User: How can a nanobody grip a site where greasy side chains and exposed strand backbone lie among charged residues? The target is a DUF559 domain-containing protein from Alphaproteobacteria.

Target sequence: MPIATARTLRKRLTPQEARLWVQLRQLKSRGYHFRRQAPIGRYIVDFVCFGAKIVIEADGGQHGMPDGIAADQQRDAFLRGEGFRVLRFWNSDIDRHFDGVMQTVLDALPPPPVRPD

Starting nanobody: QLQLVESGGGLVQAGGSLRLSCTASGFTDRMGWFRQGPGKEREFVASIARIGGYTYYADSVKGRFTISRDNAKNTLYLQMNSLKSEDTAVYYCAASNYAFGEEVGEFAYWGKGTRVTVSS

The predicted pose of the binder on its target:
Amino acid sequence: MPIATARTLRKRLTPQEARLWVQLRQLKSRGYHFRRQAPIGRYIVDFVCFGAKIVIEADGGQHGMPDGIAADQQRDAFLRGEGFRVLRFWNSDIDRHFDGVMQTVLDALPPPPVRPD
Amino acid sequence: QLQLVESGGGLVQAGGSLRLSCTASGFTDRMGWFRQGPGKEREFVASIARIGGYTYYADSVKGRFTISRDNAKNTLYLQMNSLKSEDTAVYYCAASNYAFGEEVGEFAYWGKGTRVTVSS
Repeated sequence: MPIATARTLRKRLTPQEARLWVQLRQLKSRGYHFRRQAPIGRYIVDFVCFGAKIVIEADGGQHGMPDGIAADQQRDAFLRGEGFRVLRFWNSDIDRHFDGVMQTVLDALPPPPVRPD
Repeated sequence: QLQLVESGGGLVQAGGSLRLSCTASGFTDRMGWFRQGPGKEREFVASIARIGGYTYYADSVKGRFTISRDNAKNTLYLQMNSLKSEDTAVYYCAASNYAFGEEVGEFAYWGKGTRVTVSS
């Protein structure tokens, strides 16, 4: 199978990514503009909000197995070096503990800036 | 190579209190405490997220134990109040690069444990 481009990858969300996206896109009404499968340096991240400097990653695999732990550490260290907070979740937790996953995301968002309107 | 070092365990009478600490040698996301009593499997006690401080507790300790962390010091704490004999266990500090987790398999890094004994 040919290697999918970043644009093609945006069209093939996993069920867990799709579930997250439904909630993350709702946050734009609060000033948080999430993008899907966006490039940061040499990496394509699952979700990013540039204004909040938050990256969200949904990860497949089995608990207790090395799911590319060293590669994830290198990727996450790079993203942190660029000023991002990285929130990584197992797909199984997105399936079984979705309210807790979303509460963790919400708690990590910075307050919106105070604005005179 | 991330290292976790627990301290603060000891012998305490039922109804008493102890405070456990765990120092990490580097960056951690979710951190937690697990415990293993004699002849039992390691079980979840509490966890706390790095950002926002979201906490989760096992039902058996809710209201009695408080987990907290100081990210500037890379240190995790467990304040244990109203201790019961069933709290006797080796307590393990655990860490993950994942922002959520309450199961043993979700934590990649573990300390050697600190023993807590609650006498009647």

Advisor: It has to cover the nonpolar surface while giving partners to the polar groups it cuts off from water. All structures and binding outcomes here are predictions from a modelled interface, with nothing measured. Numbering runs sequentially along each chain and follows no antibody scheme. Each design alters the parent sequence, meaning the best one so far.

User: What does R50Y do? The binder's R50 has no consistent contact with the target.

Advisor: The modelled interaction gets weaker, and the parent sequence stays. The tyrosine design cannot be placed reliably on the target. Arginine may support its own loop, but the contacts do not explain the loss.

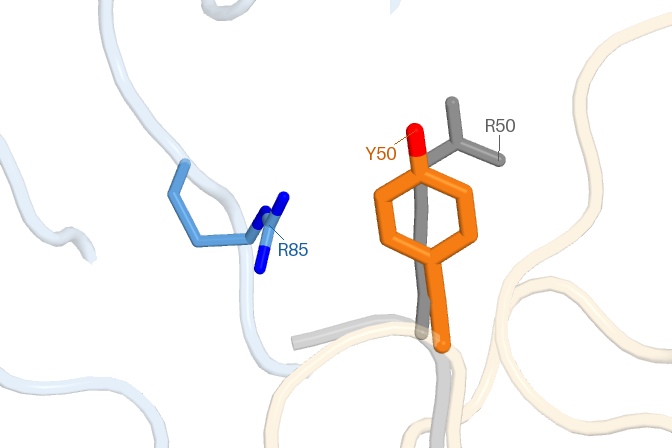
R50Y near target R85, with the old side chain gray, the new one orange and target residues blue. Here and below, any dashes link polar atoms that lie close in one sampled model; the text follows the consensus of the predictions, so the two can differ.

User: And Y98G? The binder's Y98 hydrogen-bonds to target D59 and lies against D59, R88, F89 and W90.

Advisor: This substitution is predicted to be very harmful and is dropped. No dependable bound arrangement emerges. Glycine removes both ring and hydroxyl and loosens the backbone, any of which could contribute.

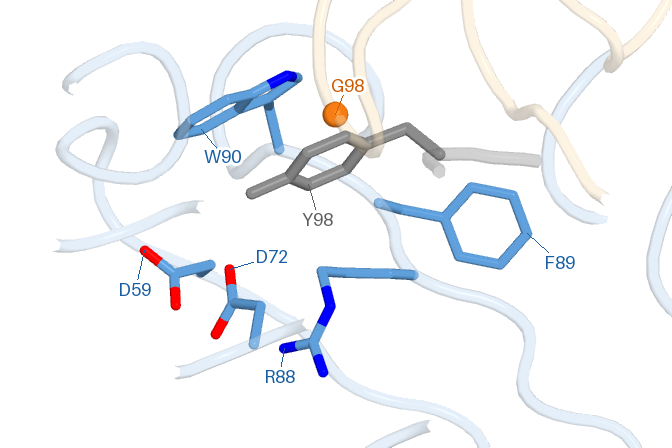
Y98G with target D59, D72, R88, F89 and W90.

User: What about D29S, where the binder's aspartate only grazes target V86?

Advisor: The modelled interaction gets much weaker, so D29 stays. The design has no clear placement on the target. So faint a contact hardly explains that, and the aspartate may instead help shape its loop.

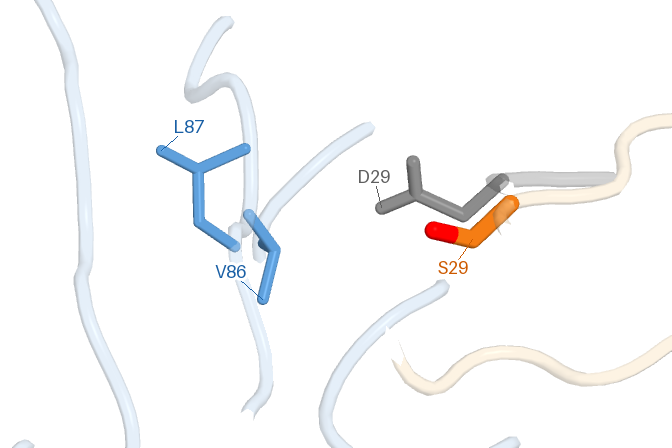
D29S beside target V86 and L87.

User: The binder's A99 rests on target L87 and F89, and its backbone hydrogen-bonds to that of target R88. How does A99W fare?

Advisor: It is predicted to be very harmful and is set aside. The model finds no convincing complex. With the two backbones so close, there is probably no room for an indole.

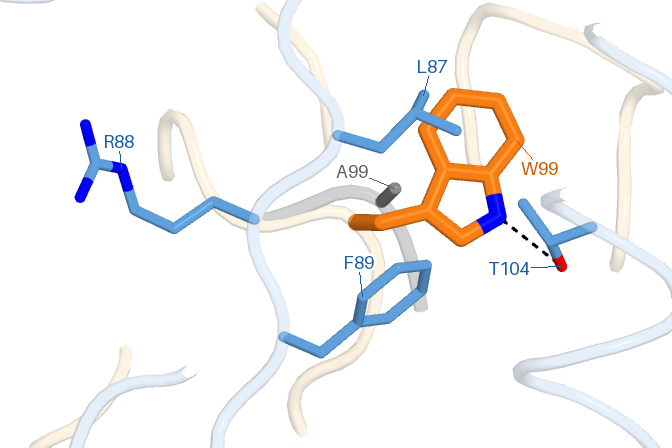
A99W among target L87, R88, F89 and T104.

User: What happens with A108M? The binder's A108 just brushes target I69.

Advisor: The modelled interaction gets stronger, and A108M joins the parent sequence. Methionine lightly touches target W90, while binder E102 gains packing against target H97. A longer, flexible nonpolar chain may suit this edge, though its direct contact is slim.

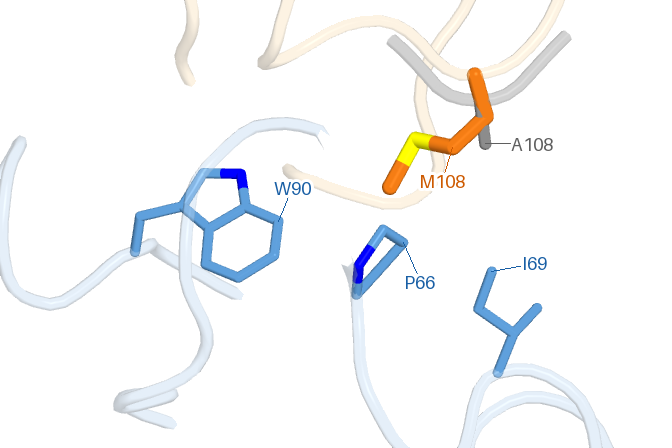
A108M near target P66, I69 and W90.

User: On that parent sequence, what does Y98F do? The binder's tyrosine still bonds to target D59 and contacts R88, F89 and W90.

Advisor: It is predicted to be harmful, so tyrosine remains. Phenylalanine keeps the packing but cannot make the hydrogen bond. Binder E102 also loses its hold on target H97, and binder E106 leaves target H63. The hydroxyl probably matters as a partner for the D59 carboxylate.

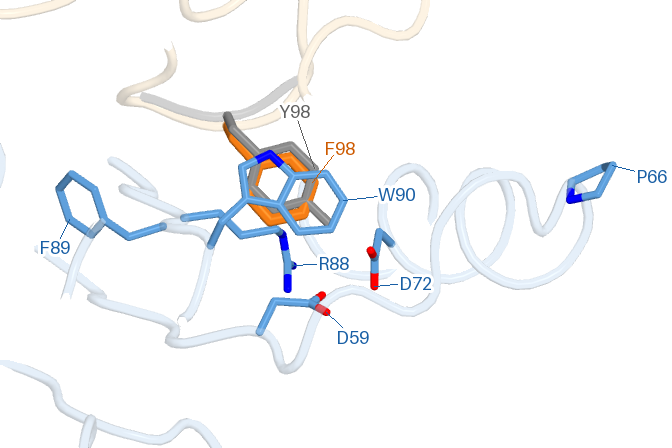
Y98F with target residues including D59, R88, F89 and W90.

User: And Y98H, replacing that same ring and its bond to target D59?

Advisor: This is predicted to be harmless, with about the same result, and the parent sequence keeps tyrosine. Histidine hydrogen-bonds to D59 and meets the same target residues, although binder E106 loses contact with target H63. A smaller ring seems sufficient if it supplies the bond.

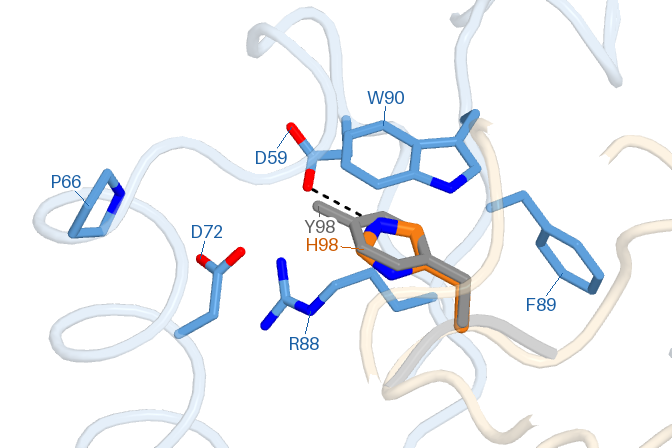
Y98H with target D59, R88, F89 and W90 among its neighbours.

User: The binder's F100 nestles among target F89, D93, H97, G100 and V101. What follows from F100I?

Advisor: A much weaker modelled interaction, so F100 is retained. Isoleucine reaches only F89 and D93. Binder Y54 also loses target Q103, binder A99 loses target L87, and binder E102 no longer bonds to target H97. A short, branched chain apparently cannot fill the space a flat ring occupies.

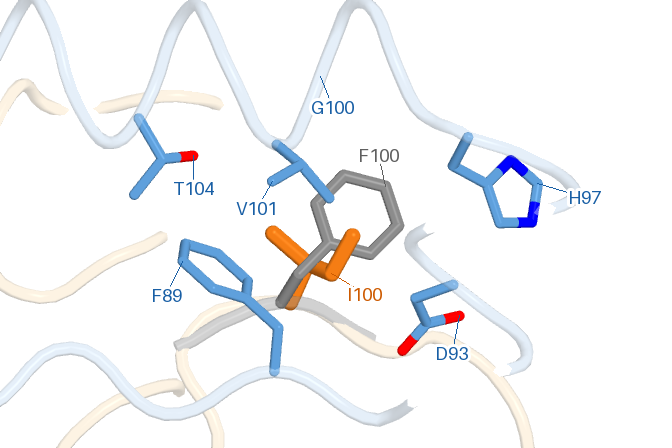
F100I among target F89, D93, H97, G100, V101 and T104.

User: How about Y98W, at the binder tyrosine that bonds to target D59 beside R88, F89 and W90?

Advisor: The substitution is predicted to be very harmful and is not kept. Tryptophan touches the same four residues but makes no bond to D59. Phenylalanine lacks that bond too and loses less, so the extra bulk may be an added burden.

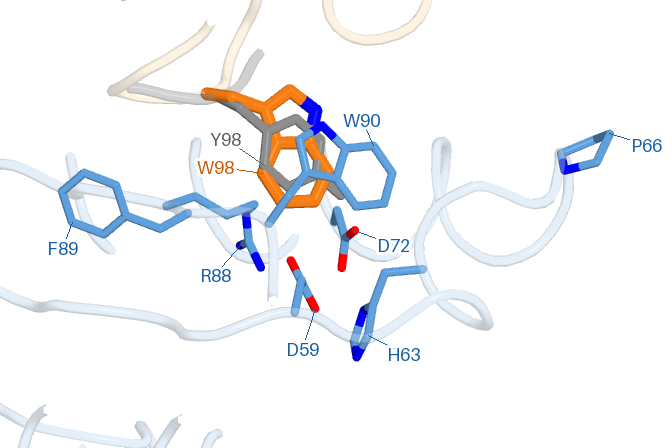
Y98W with target residues including D59, H63, R88 and W90.

User: What if Y98R replaces the binder's ring against target D59 and R88?

Advisor: The modelled interaction gets weaker, leaving the parent sequence as it is. Arginine keeps the packing and forms a salt bridge with D59, but brings positive charge close to R88. Elsewhere, binder I51 and Y54 gain target D107 and binder Y109 gains target I69, while contacts with target G100 and H97 are lost. Repulsion and the missing ring may outweigh the gains.

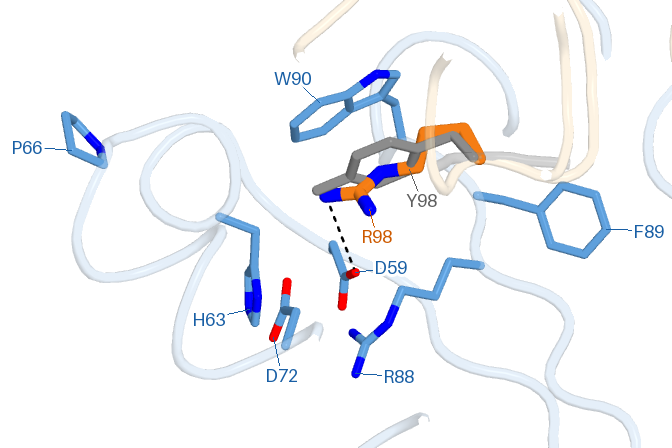
Y98R with target residues including D59, D72, R88 and W90.

User: The binder's M108 lightly touches target W90. What does M108F do?

Advisor: It is predicted to be harmful, and methionine stays. Phenylalanine presses against both target I69 and W90, but binder E106 loses target H63. The rigid ring may disturb its surroundings more than the added packing repays.

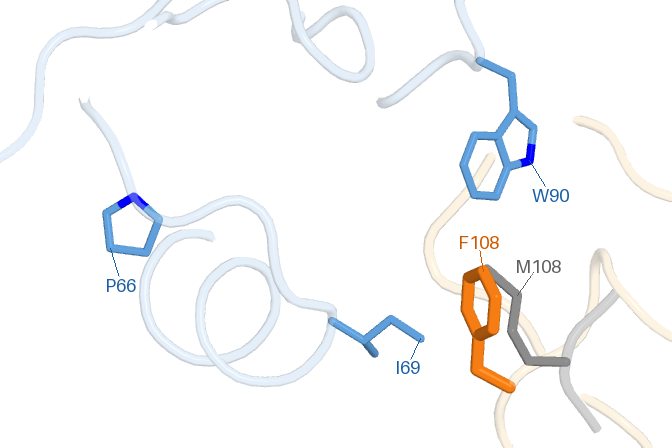
M108F near target P66, I69 and W90.

User: And E102T? The binder's glutamate lies against target H97 and hydrogen-bonds to it.

Advisor: The modelled interaction gets much stronger, so the parent sequence now carries A108M+E102T. Threonine only skims H97, and the contacts do not explain the gain. A shorter, neutral side chain might steady the loop or ease charge crowding with binder E103 and E106.

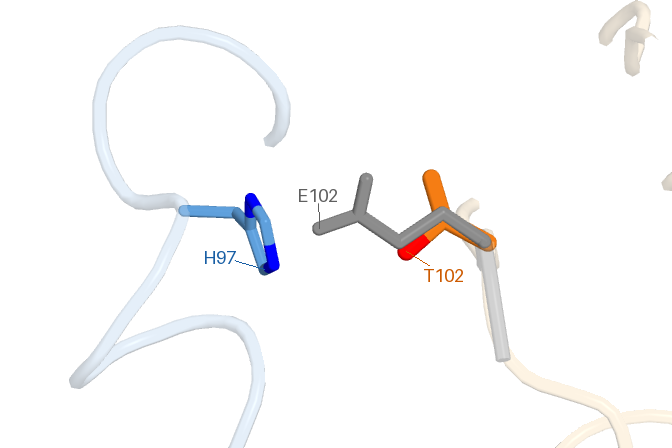
E102T beside target H97.

User: What does D29I do to this parent sequence? The binder's aspartate has only a glancing contact with target V86.

Advisor: It is predicted to be very harmful and is discarded. Isoleucine settles against target L87 and the binder shifts. Binder F27 moves from target R80 to target R85 and A108, which binder I51 gives up, and binder R50 forms a salt bridge with target D107. As with serine, the result suggests that aspartate helps maintain the binding geometry.

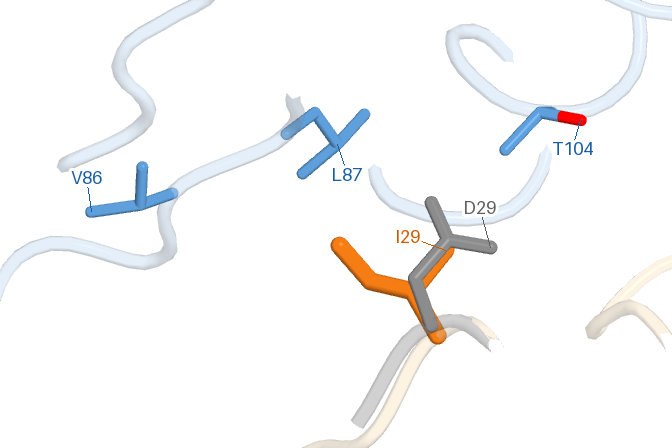
D29I near target V86, L87 and T104, with the old binder laid onto the new pose.

User: How does A99T fare, given the binder alanine's contacts with target L87 and F89 and its backbone pairing with R88?

Advisor: The modelled interaction gets far weaker, so alanine stays. Threonine keeps those contacts, reaches target T104 and adds a hydrogen bond to the R88 backbone, none of which explains a loss. Taken with tryptophan, it suggests a space too tight for larger side chains.

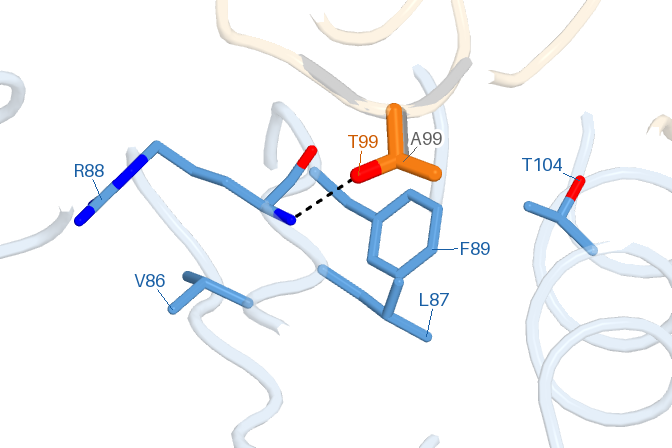
A99T among target V86, L87, R88, F89 and T104.

User: What about A49L? The binder's A49 is just within reach of target T104.

Advisor: The substitution is predicted to be very harmful and is not carried forward. Leucine only grazes target L87 and T104. Binder Y54 loses target G100, and binder E103 loses its salt bridge with target R96. The added volume may push neighbouring loops out of position.

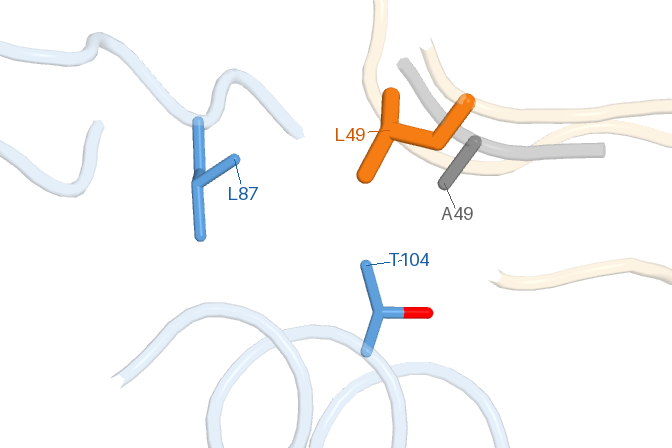
A49L near target L87 and T104.

User: And F100H? In this parent sequence, the binder's F100 contacts target F89, D93, H97 and G100.

Advisor: The modelled interaction gets weaker, and phenylalanine remains. Histidine keeps those neighbours, adds target V101 and hydrogen-bonds to D93, while binder Y54 loses target T104. Its flat shape may explain why it costs less than isoleucine, but burying a polar ring probably carries a penalty that the bond does not repay.

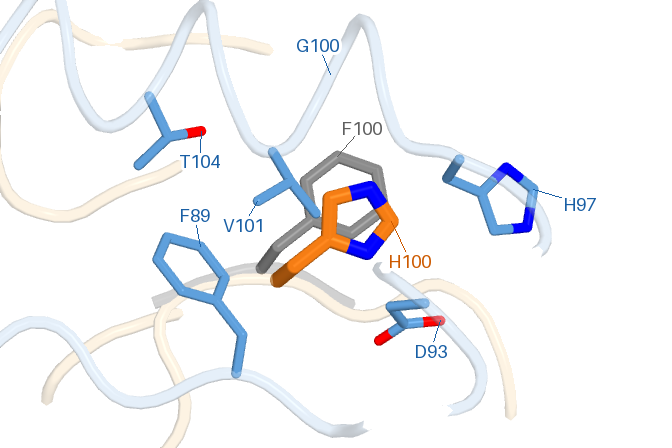
F100H among target F89, D93, H97, G100, V101 and T104.

User: Which design ranks best overall?

Advisor: The one with A108M+E102T. Its modelled interaction is much stronger than that of the starting nanobody, and its interface is predicted with confidence.

Final nanobody: QLQLVESGGGLVQAGGSLRLSCTASGFTDRMGWFRQGPGKEREFVASIARIGGYTYYADSVKGRFTISRDNAKNTLYLQMNSLKSEDTAVYYCAASNYAFGTEVGEFMYWGKGTRVTVSS

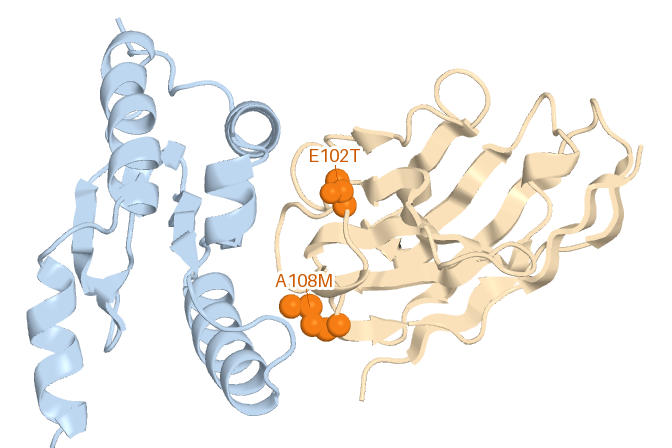
The whole final complex, with the target pale blue, the binder pale orange and the side chains of A108M+E102T as orange spheres.

User: What does this target want from a binder?

Advisor: The predictions favor a core made of binder positions 98 to 100, laid along the target strand from L87 to W90. Position 98 does best with a modest ring that hydrogen-bonds to target D59, either tyrosine or histidine. Position 99 favors a small alanine, with its backbone paired to target R88. Position 100 favors the flat, nonpolar ring of phenylalanine between target F89 and H97.

Around that core in the final model, binder F27 meets target R80, binder I51 meets target R85 and A108, and binder Y54 covers target G100, Q103 and T104. Binder E103 pairs with target R96, and binder Y109 bonds to target Q73, though no substitution tests these five positions. Among the residues compared, flexible methionine is preferred at binder 108, where it ends up against target I69, and threonine is preferred to glutamate at binder 102.

The predictions also favor keeping binder D29, A49 and R50, despite their scant contact with the target. They disfavor extra bulk at binder 49 or 99, phenylalanine at 108, a branched or polar replacement at 100, and losing either the ring or its hydrogen bond at 98, even when the substitution adds contacts.